User: The target is a DUF488 domain-containing protein from Hymenobacter, and the binder is a nanobody. Residues are numbered sequentially along each chain as shown.
Target sequence: MKSASTASIFSCGYQLRTLPSFIEHLKQANVKVVLDVRETPWSYRPGFSAKPLREGLAAEGIGYEHARYAGNPKTIRKQADSHQHCLELYADHLEQYPDIVTQFDQWIQPHLAQQTNVCLLCYERHPADCHRAYLLYRWQTITGHDVSIIHLDPEGAPRFTSQDLTAVQALVCA
Starting binder sequence: EVQLVESGGGVVQPGGSLRLSCVASRILVSRSSMAWYRQTPGNQRDWLATITPKGSLYYADSVKGRFTVSRDNAKNTVYLQMNSLRPEDTALYYCRDLKNKYWGQGTLVTVSS

Co-folded model of the target and the binder:
Amino acid sequence: MKSASTASIFSCGYQLRTLPSFIEHLKQANVKVVLDVRETPWSYRPGFSAKPLREGLAAEGIGYEHARYAGNPKTIRKQADSHQHCLELYADHLEQYPDIVTQFDQWIQPHLAQQTNVCLLCYERHPADCHRAYLLYRWQTITGHDVSIIHLDPEGAPRFTSQDLTAVQALVCA
Amino acid sequence: EVQLVESGGGVVQPGGSLRLSCVASRILVSRSSMAWYRQTPGNQRDWLATITPKGSLYYADSVKGRFTVSRDNAKNTVYLQMNSLRPEDTALYYCRDLKNKYWGQGTLVTVSS
């Protein structure tokens, strides 16, 4: 049971999920706001483009916010030779552009101050396959916030563990 | 164990400046991300600025342009230069070693006429 004095930041990918199933996971975690960290918030999967996503979330009392700067830039994705190489380039990108972390901190601070549970949204099921985990751990490393970061797993166990994220942490934690 | 000792706090008028120092022992400030925080009564500590081992600088929006973090590796010391101080900057200021998660004991800054 979470303390009333401690907020959590969740992350969740929608890969392999329908919108109703995705929303049920958010409700079970008491998520109140989705923070969409896709560079372009569009999807082939029904309900996951920005407009229908916002509407579906709102019907369940869940807020929706999006920030393009928090995405994995198309330029990086085009440079990469593989998915893993893309994530390594993204980790370097966070180091080269400190303002990404600073803007993310500014974005998250009102939610932390209000003790609002938020969930970062991107496509990939596994957080280590998505820039969202790299952004979260770099932000936490730079600012030192003690907030719990919880990666929801809509397909398997209810949550990914810290062991699942060892490689991500090695790249972005000082 | 790591010790971080902050100094340089005091009473200053609005618009004034102070430089805070954080002297570290049993770690090298050049090899850890070092951060400054502040805390007002009844509130959690607010992150202000970080300097990384590579020298990258990060600032919370509330202090960007007014505060500057720096370090002197020879003295194993981290600094926070605070300019254009305002009454809302009144707080207890902490230095922190983010790698080893050690806190200093704090130095008080009071901005008032």
Structures and verdicts alike are computed here; no binding has been measured. With the starting design as the baseline, what does Ser56Asn in the binder's CDR2 do?

Expert: The variant is predicted to bind about as well as the baseline, which stays unchanged. In the baseline, Ser56 hydrogen-bonds to the target's Glu95. Asn56 only grazes that residue, but the binder's Lys54 now forms a salt bridge with it. The new charge pairing may make up for the lost hydrogen bond, since Glu95 still has a polar partner.

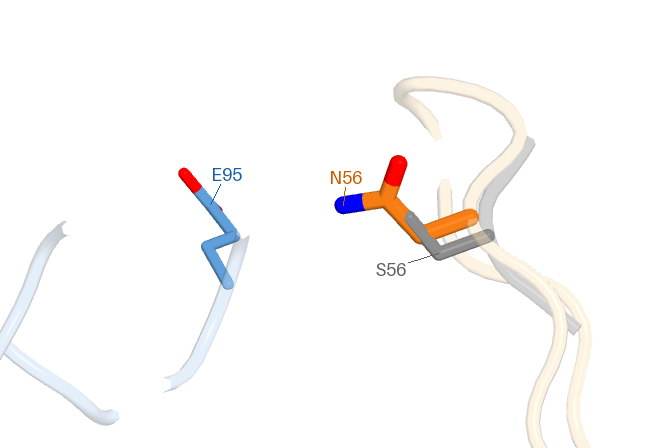
Close-up of Ser56Asn near the target's Glu95, with the old side chain in gray, the new one in orange and the target in blue. These views use one predicted model apiece and draw its polar contacts as dashes; only those that persist from model to model count as bonds in the text.

User: What if the same serine becomes greasy instead, as Ser56Leu?

Expert: That change is predicted to be badly damaging, and the baseline stays. Ser56 had its hydrogen bond to Glu95. With Leu56 the model settles on no reliable binding arrangement, so there are no new contacts to read. A likely reason is polarity: leucine's side chain cannot hydrogen-bond, and it offers an acidic residue nothing in return.

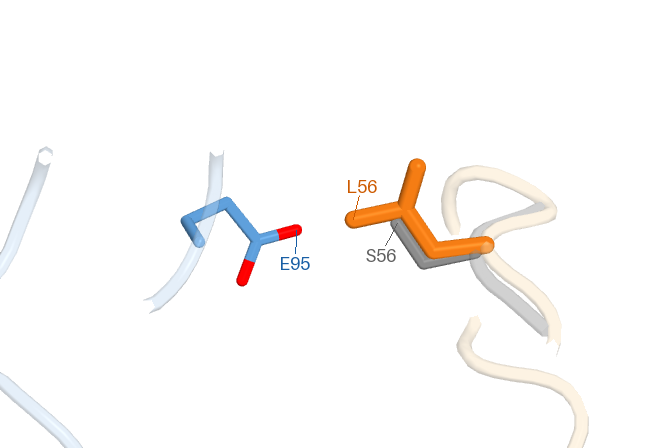
Ser56Leu laid onto the earlier design's pose, beside the target's Glu95.

User: And a positive charge there, Ser56Lys?

Expert: Predicted affinity is essentially unchanged, so the baseline stands. Lys56 hydrogen-bonds to the backbone of Glu95 and lies against that residue, replacing serine's hydrogen bond. Elsewhere, the binder's Tyr58 loses its contact with the target's Val101. Lysine is polar and opposite in charge to Glu95, which probably helps it fit, although no salt bridge between the two is modelled.

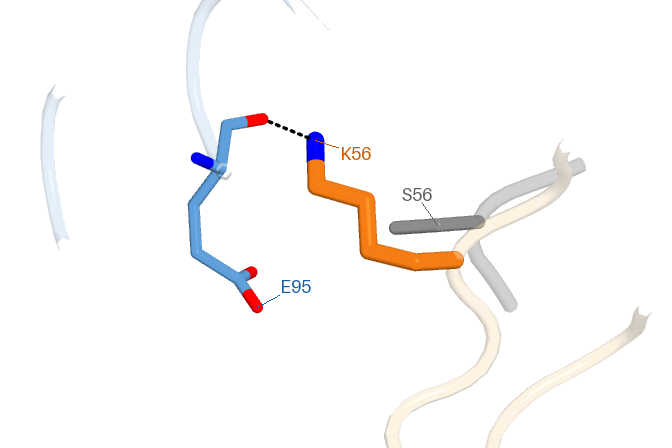
Close-up of Ser56Lys near the target's Glu95.

User: Two positions along in CDR2, what about Tyr58Arg?

Expert: This variant is far inferior by the score, and it is not carried forward. In the baseline, Tyr58 rests against the target's Pro98, Val101 and Ile142 and hydrogen-bonds to Arg138. No dependable pose emerges with Arg58. Swapping an aromatic ring for a positive charge probably suits this patch poorly, because it is largely apolar and its polar partner, Arg138, is itself positive.

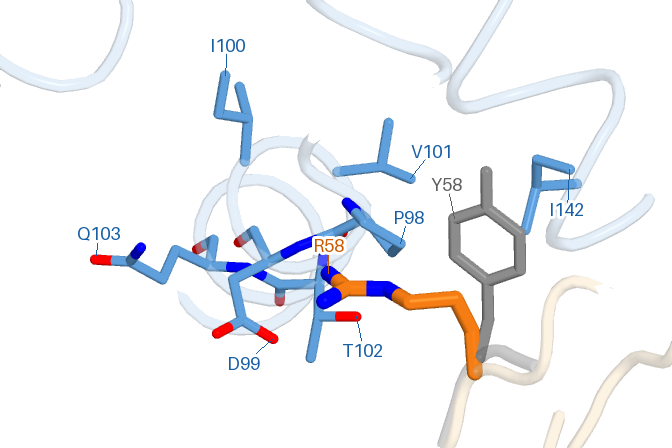
Tyr58Arg laid onto the earlier design's pose, with the target's Pro98, Asp99, Ile100, Val101, Thr102, Gln103 and Ile142.

User: Now three changes at once: Tyr58Asn in CDR2, with Leu98Ile and Lys99Gly in CDR3.

Expert: Together they are predicted to bind much worse, and the baseline is kept. Tyr58 had the contacts just described, Leu98 lay against Ile142, and Lys99 had no steady contact with the target. The model is unsure how the variant would dock at all. Asparagine is smaller than tyrosine and has no ring to cover the apolar patch, which may contribute, but the three effects cannot be separated.

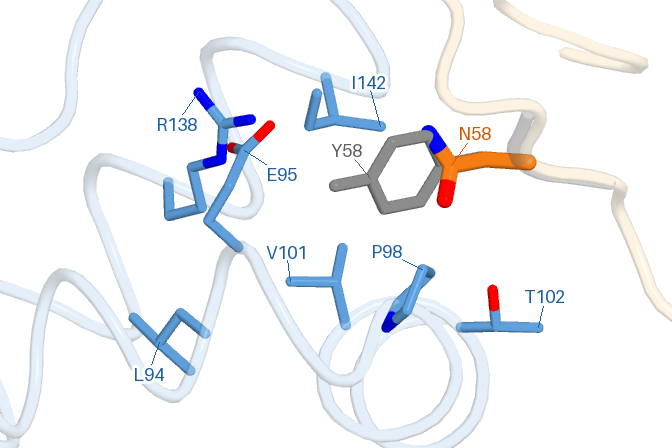
Tyr58Asn laid onto the earlier design's pose, with the target's Leu94, Glu95, Pro98, Val101, Thr102, Arg138 and Ile142.

User: Another trio, all in CDR2: Thr50Ala, Thr52Ala and Tyr58Ser.

Expert: The result is again a large predicted loss, and nothing is carried forward. Thr50 touches Ile142 and hydrogen-bonds to its backbone, Thr52 only brushes Arg138 and Ile142, and Tyr58 makes the broad contact already described. No trustworthy arrangement survives. All three replacements are smaller, so lost contact surface is a reasonable suspect, though no single change can be blamed.

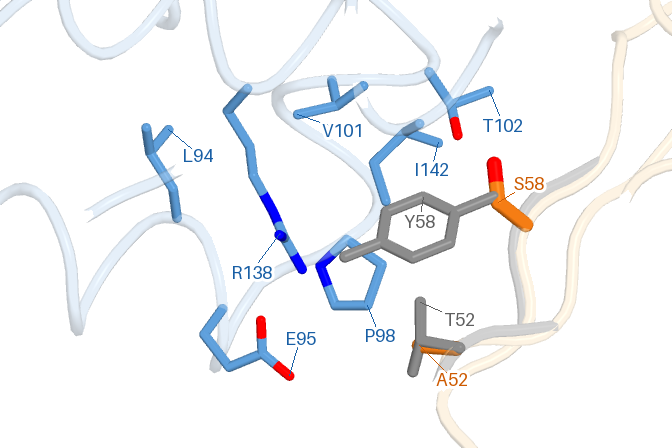
Tyr58Ser and Thr52Ala laid onto the earlier design's pose, with the target's Leu94, Glu95, Pro98, Val101, Thr102, Arg138 and Ile142.

User: In CDR3, how does Leu98Pro do alone?

Expert: It is predicted to be advantageous, by a plain margin, so Pro98 joins the baseline. The residue lies against Ile142 both before and after. What is new is that the binder's framework Trp47 also reaches Ile142. That extra apolar contact may help, but the contact list accounts for only part of the gain at best.

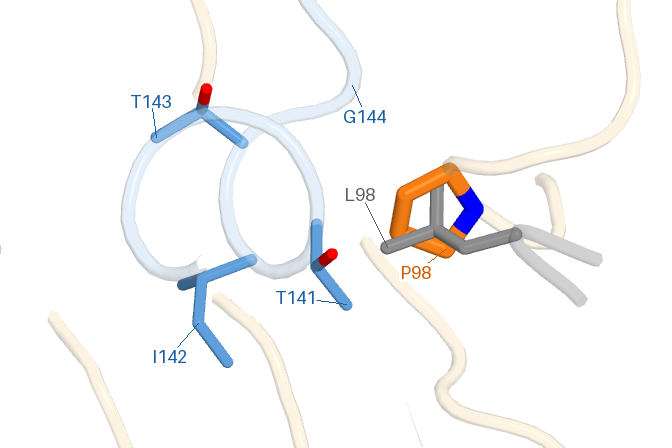
Close-up of Leu98Pro near the target's Thr141, Ile142, Thr143 and Gly144.

User: With Pro98 in place, what does Thr50Val do?

Expert: Predicted affinity decreases sharply, and the baseline keeps Thr50. Val50 still touches Ile142 but cannot make threonine's hydrogen bond to that residue's backbone. Trp47 trades its contact with Ile142 for a hydrogen bond to the target's Asp105, and Arg96 loses its bond to the backbone of Gly144. Thr52 gains a hydrogen bond to Glu95, which Lys54 now touches too. The lost polar contacts may matter, but with gains alongside them, they don't fully explain so large a drop.

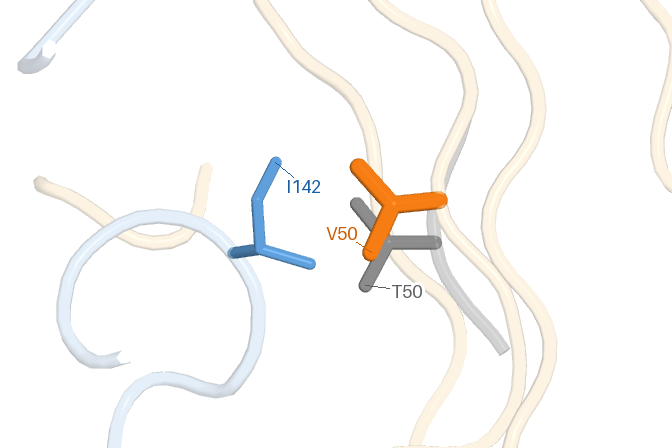
Close-up of Thr50Val near the target's Ile142.

User: Next, Ser32Ile in CDR1, Ser56Thr in CDR2, and Pro98Leu, which restores the original CDR3 residue.

Expert: As a group they are tolerated: the prediction is level with the baseline, which keeps Pro98. Position 32 has no steady target contact before or after. Thr56 gives up the hydrogen bond to Glu95 and sits against Pro98 of the target instead. Leu98 makes only marginal contact with Thr141, Ile142 and Gly144, and Trp47 loses Ile142. On contacts alone one might expect a loss, so the even result remains unexplained.

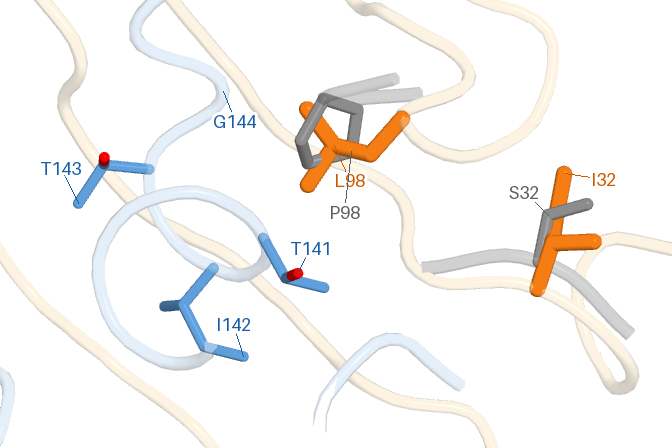
Close-up of Pro98Leu and Ser32Ile, with the target's Thr141, Ile142, Thr143 and Gly144.

User: And Thr50Ile, Ser56Lys and Tyr58Phe together?

Expert: This variant is predicted to bind far worse, leaving the baseline as it was. No clear pose replaces the baseline's, in which Thr50 and Ser56 hydrogen-bond to the target and Tyr58 covers Pro98, Val101, Thr102 and Ile142 while bonding to Arg138. Isoleucine and phenylalanine both lack the hydroxyl of the residue they replace, so lost polar contacts may be involved. Lysine at 56 was tolerated alone on the starting design, but that does not settle which change does the harm here.

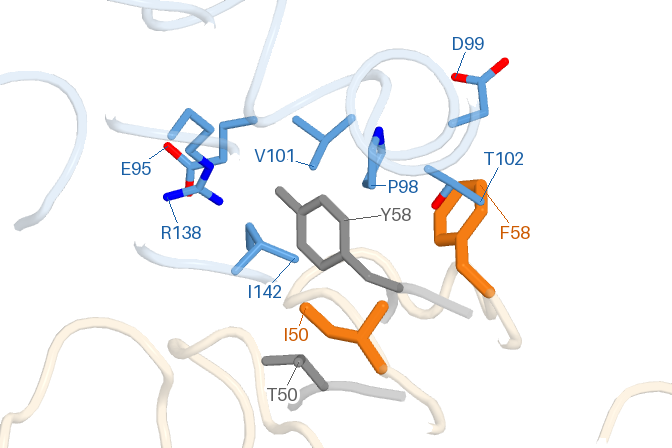
Close-up of Tyr58Phe and Thr50Ile, with the target's Glu95, Pro98, Asp99, Val101, Thr102, Arg138 and Ile142.

User: Between those positions, what about Leu57Phe?

Expert: By the score it is a tie, and Leu57 stays. Either side chain makes only slight contact with the target's Pro98. Tyr58 gains a hydrogen bond to Glu95, with no visible benefit in the prediction. The added size and aromaticity probably count for little because position 57 is at the margin of the interface.

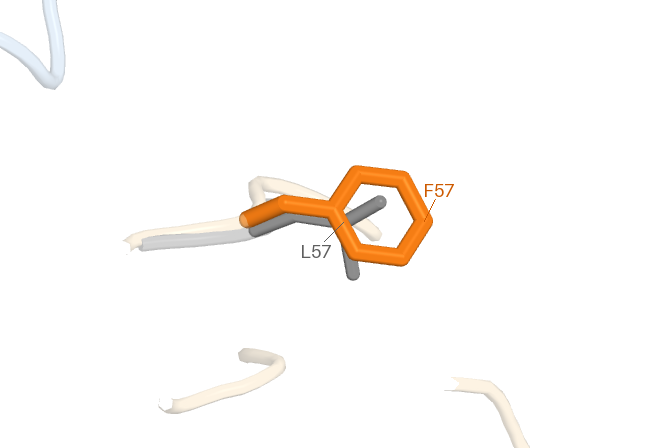
Close-up of Leu57Phe, with no target residue close enough to be drawn.

User: Back to position 50, this time with a negative charge: Thr50Asp.

Expert: The change is predicted to be severely damaging and is dropped. Thr50 combines contact with Ile142 and a hydrogen bond to its backbone. With Asp50 the model finds no convincing way to dock. A charged side chain facing apolar Ile142 is a probable mismatch.

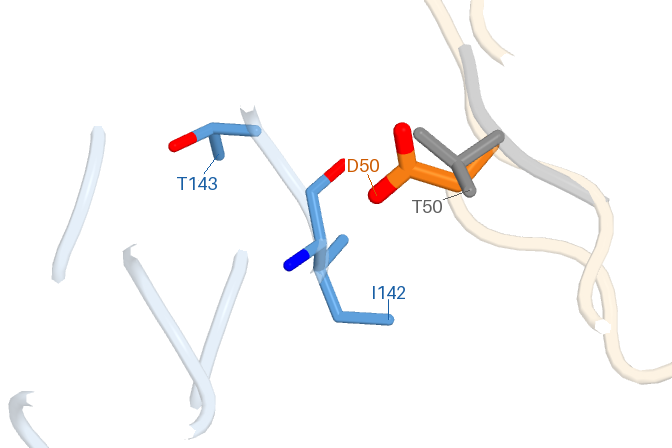
Thr50Asp laid onto the earlier design's pose, with the target's Ile142 and Thr143.

User: Does Tyr58Arg fare any differently now that the baseline carries Pro98?

Expert: No, it is still far inferior by the score, and Tyr58 remains. The tyrosine now touches Thr102 as well as Pro98, Val101 and Ile142, and still bonds to Arg138. Arginine again leaves the model without a credible pose. The same inference holds: a positive charge is a poor substitute for an aromatic ring here.

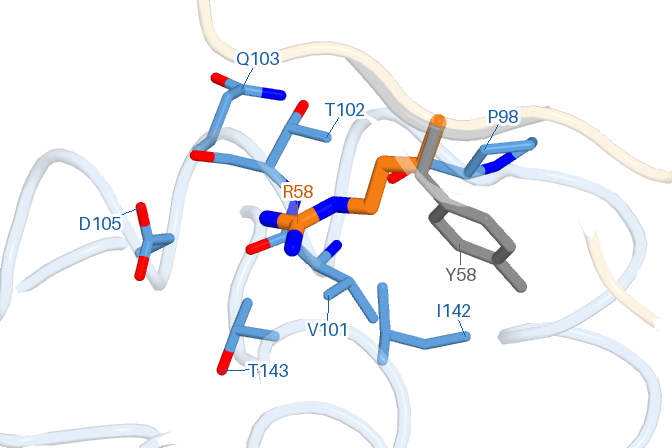
Tyr58Arg laid onto the earlier design's pose, with the target's Pro98, Val101, Thr102, Gln103, Asp105, Ile142 and Thr143.

User: Turning to CDR1, what does Ser33Asp do?

Expert: Predicted affinity increases by a large step, and Asp33 joins Pro98 in the baseline. Ser33 had no steady target contact, whereas Asp33 forms a salt bridge with Arg138. Lys54 gains one with Asp92 and also touches Glu95, to which Thr52 now hydrogen-bonds. In exchange, Trp47 loses Ile142 and Tyr58 loses its hydrogen bond to Arg138. The simplest reading is charge: an acid now faces a basic residue that previously had no charged partner.

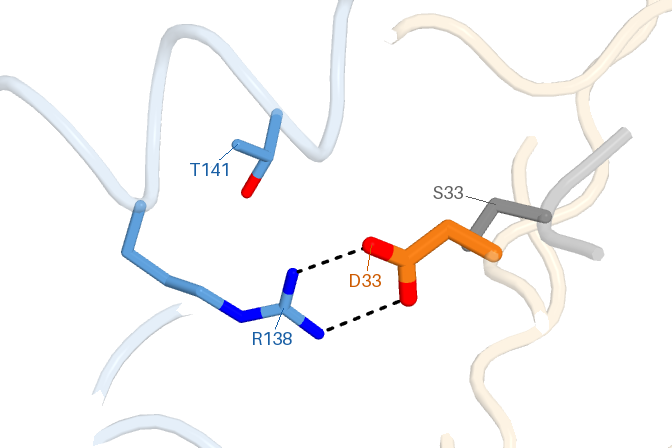
Close-up of Ser33Asp near the target's Arg138 and Thr141.

User: On that baseline, what about Thr50Val, Tyr58Ile and Pro98Leu together?

Expert: The trio is predicted to bind better, by a plain margin, so all three are carried forward alongside Asp33. Val50 keeps touching Ile142 but loses threonine's hydrogen bond to its backbone. Ile58 keeps Pro98 and Val101, giving up Thr102, Ile142 and a hydrogen bond to the backbone of Leu94. Leu98 still touches Thr141, though no longer Ile142. Trp47 gains a hydrogen bond to Asp105 and contact with Ile142, while losing its bond to that residue's backbone. Tyr37 moves its hydrogen bond from the backbone of Thr143 to that of Ile142, and no longer rests against Thr143. The better apolar fit around Trp47 may help, but the gain belongs to the group.

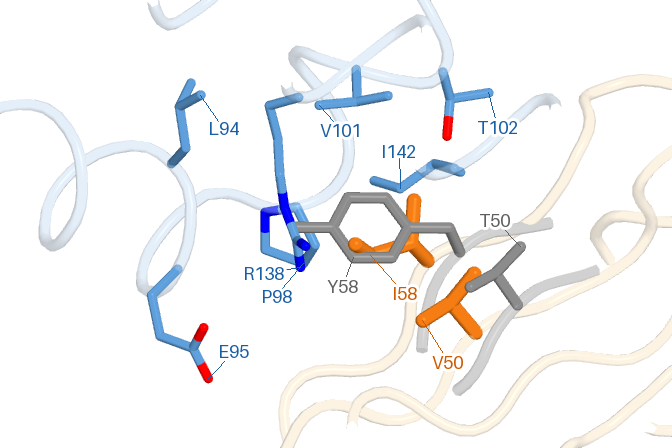
Close-up of Tyr58Ile and Thr50Val, with the target's Leu94, Glu95, Pro98, Val101, Thr102, Arg138 and Ile142.

User: And Ser56Thr on this new baseline?

Expert: It is predicted to make no real difference, so Ser56 stays. Serine touches Glu95 and hydrogen-bonds to its backbone. Threonine also touches Glu95, bonds to its side chain instead, and adds contact with Pro98, while Ile58 loses Val101. The two residues are similar in size and polarity, which fits the even result.

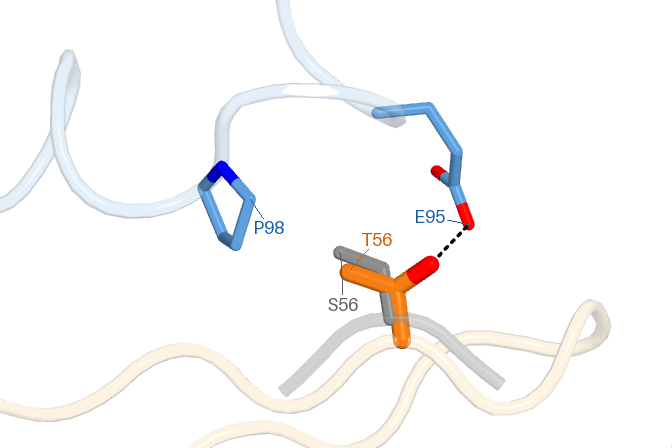
Close-up of Ser56Thr near the target's Glu95 and Pro98.

User: Which design is best overall?

Expert: The one carrying Ser33Asp, Thr50Val and Tyr58Ile, with position 98 back to its original leucine. It is predicted to bind far better than the starting design, and its modelled interface is confident.
Final binder sequence: EVQLVESGGGVVQPGGSLRLSCVASRILVSRSDMAWYRQTPGNQRDWLAVITPKGSLIYADSVKGRFTVSRDNAKNTVYLQMNSLRPEDTALYYCRDLKNKYWGQGTLVTVSS

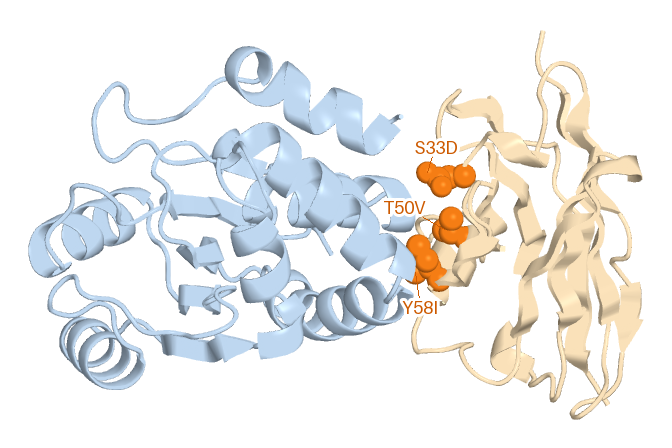
The whole final complex, target in pale blue and binder in pale orange, with the side chains that differ from the start as orange spheres.

User: So what does this target want from a binder?

Expert: The predictions favor an acid at position 33, facing Arg138. It is the clearest lesson, because that change was tested alone and gave a large gain.

Position 58 needs a side chain that covers Pro98 and Val101. Tyrosine does this, and isoleucine does in the final combination. Arginine is the one to avoid, having failed alone twice. Asparagine, serine and phenylalanine appear only in groups that failed, so their own effects are unknown.

Position 50 sits against Ile142. Threonine serves well there, and aspartate is predicted to be damaging. Valine depends on context: it is harmful alone without Asp33, yet part of the best design.

Position 56, beside Glu95, favors polar side chains. Serine, threonine, asparagine and lysine score about alike when tested singly, while leucine fares far worse.

At position 98, proline beats leucine on the starting design, but leucine returns within the final trio, so neither is a firm rule. Position 57 offers little leverage.

Around these, the final model has Lys54 paired with Asp92, Lys64 paired with Asp99, and Trp47 against Asp105, Ile142 and Thr143. None of the three was varied, so keeping them is a sensible default rather than a tested lesson.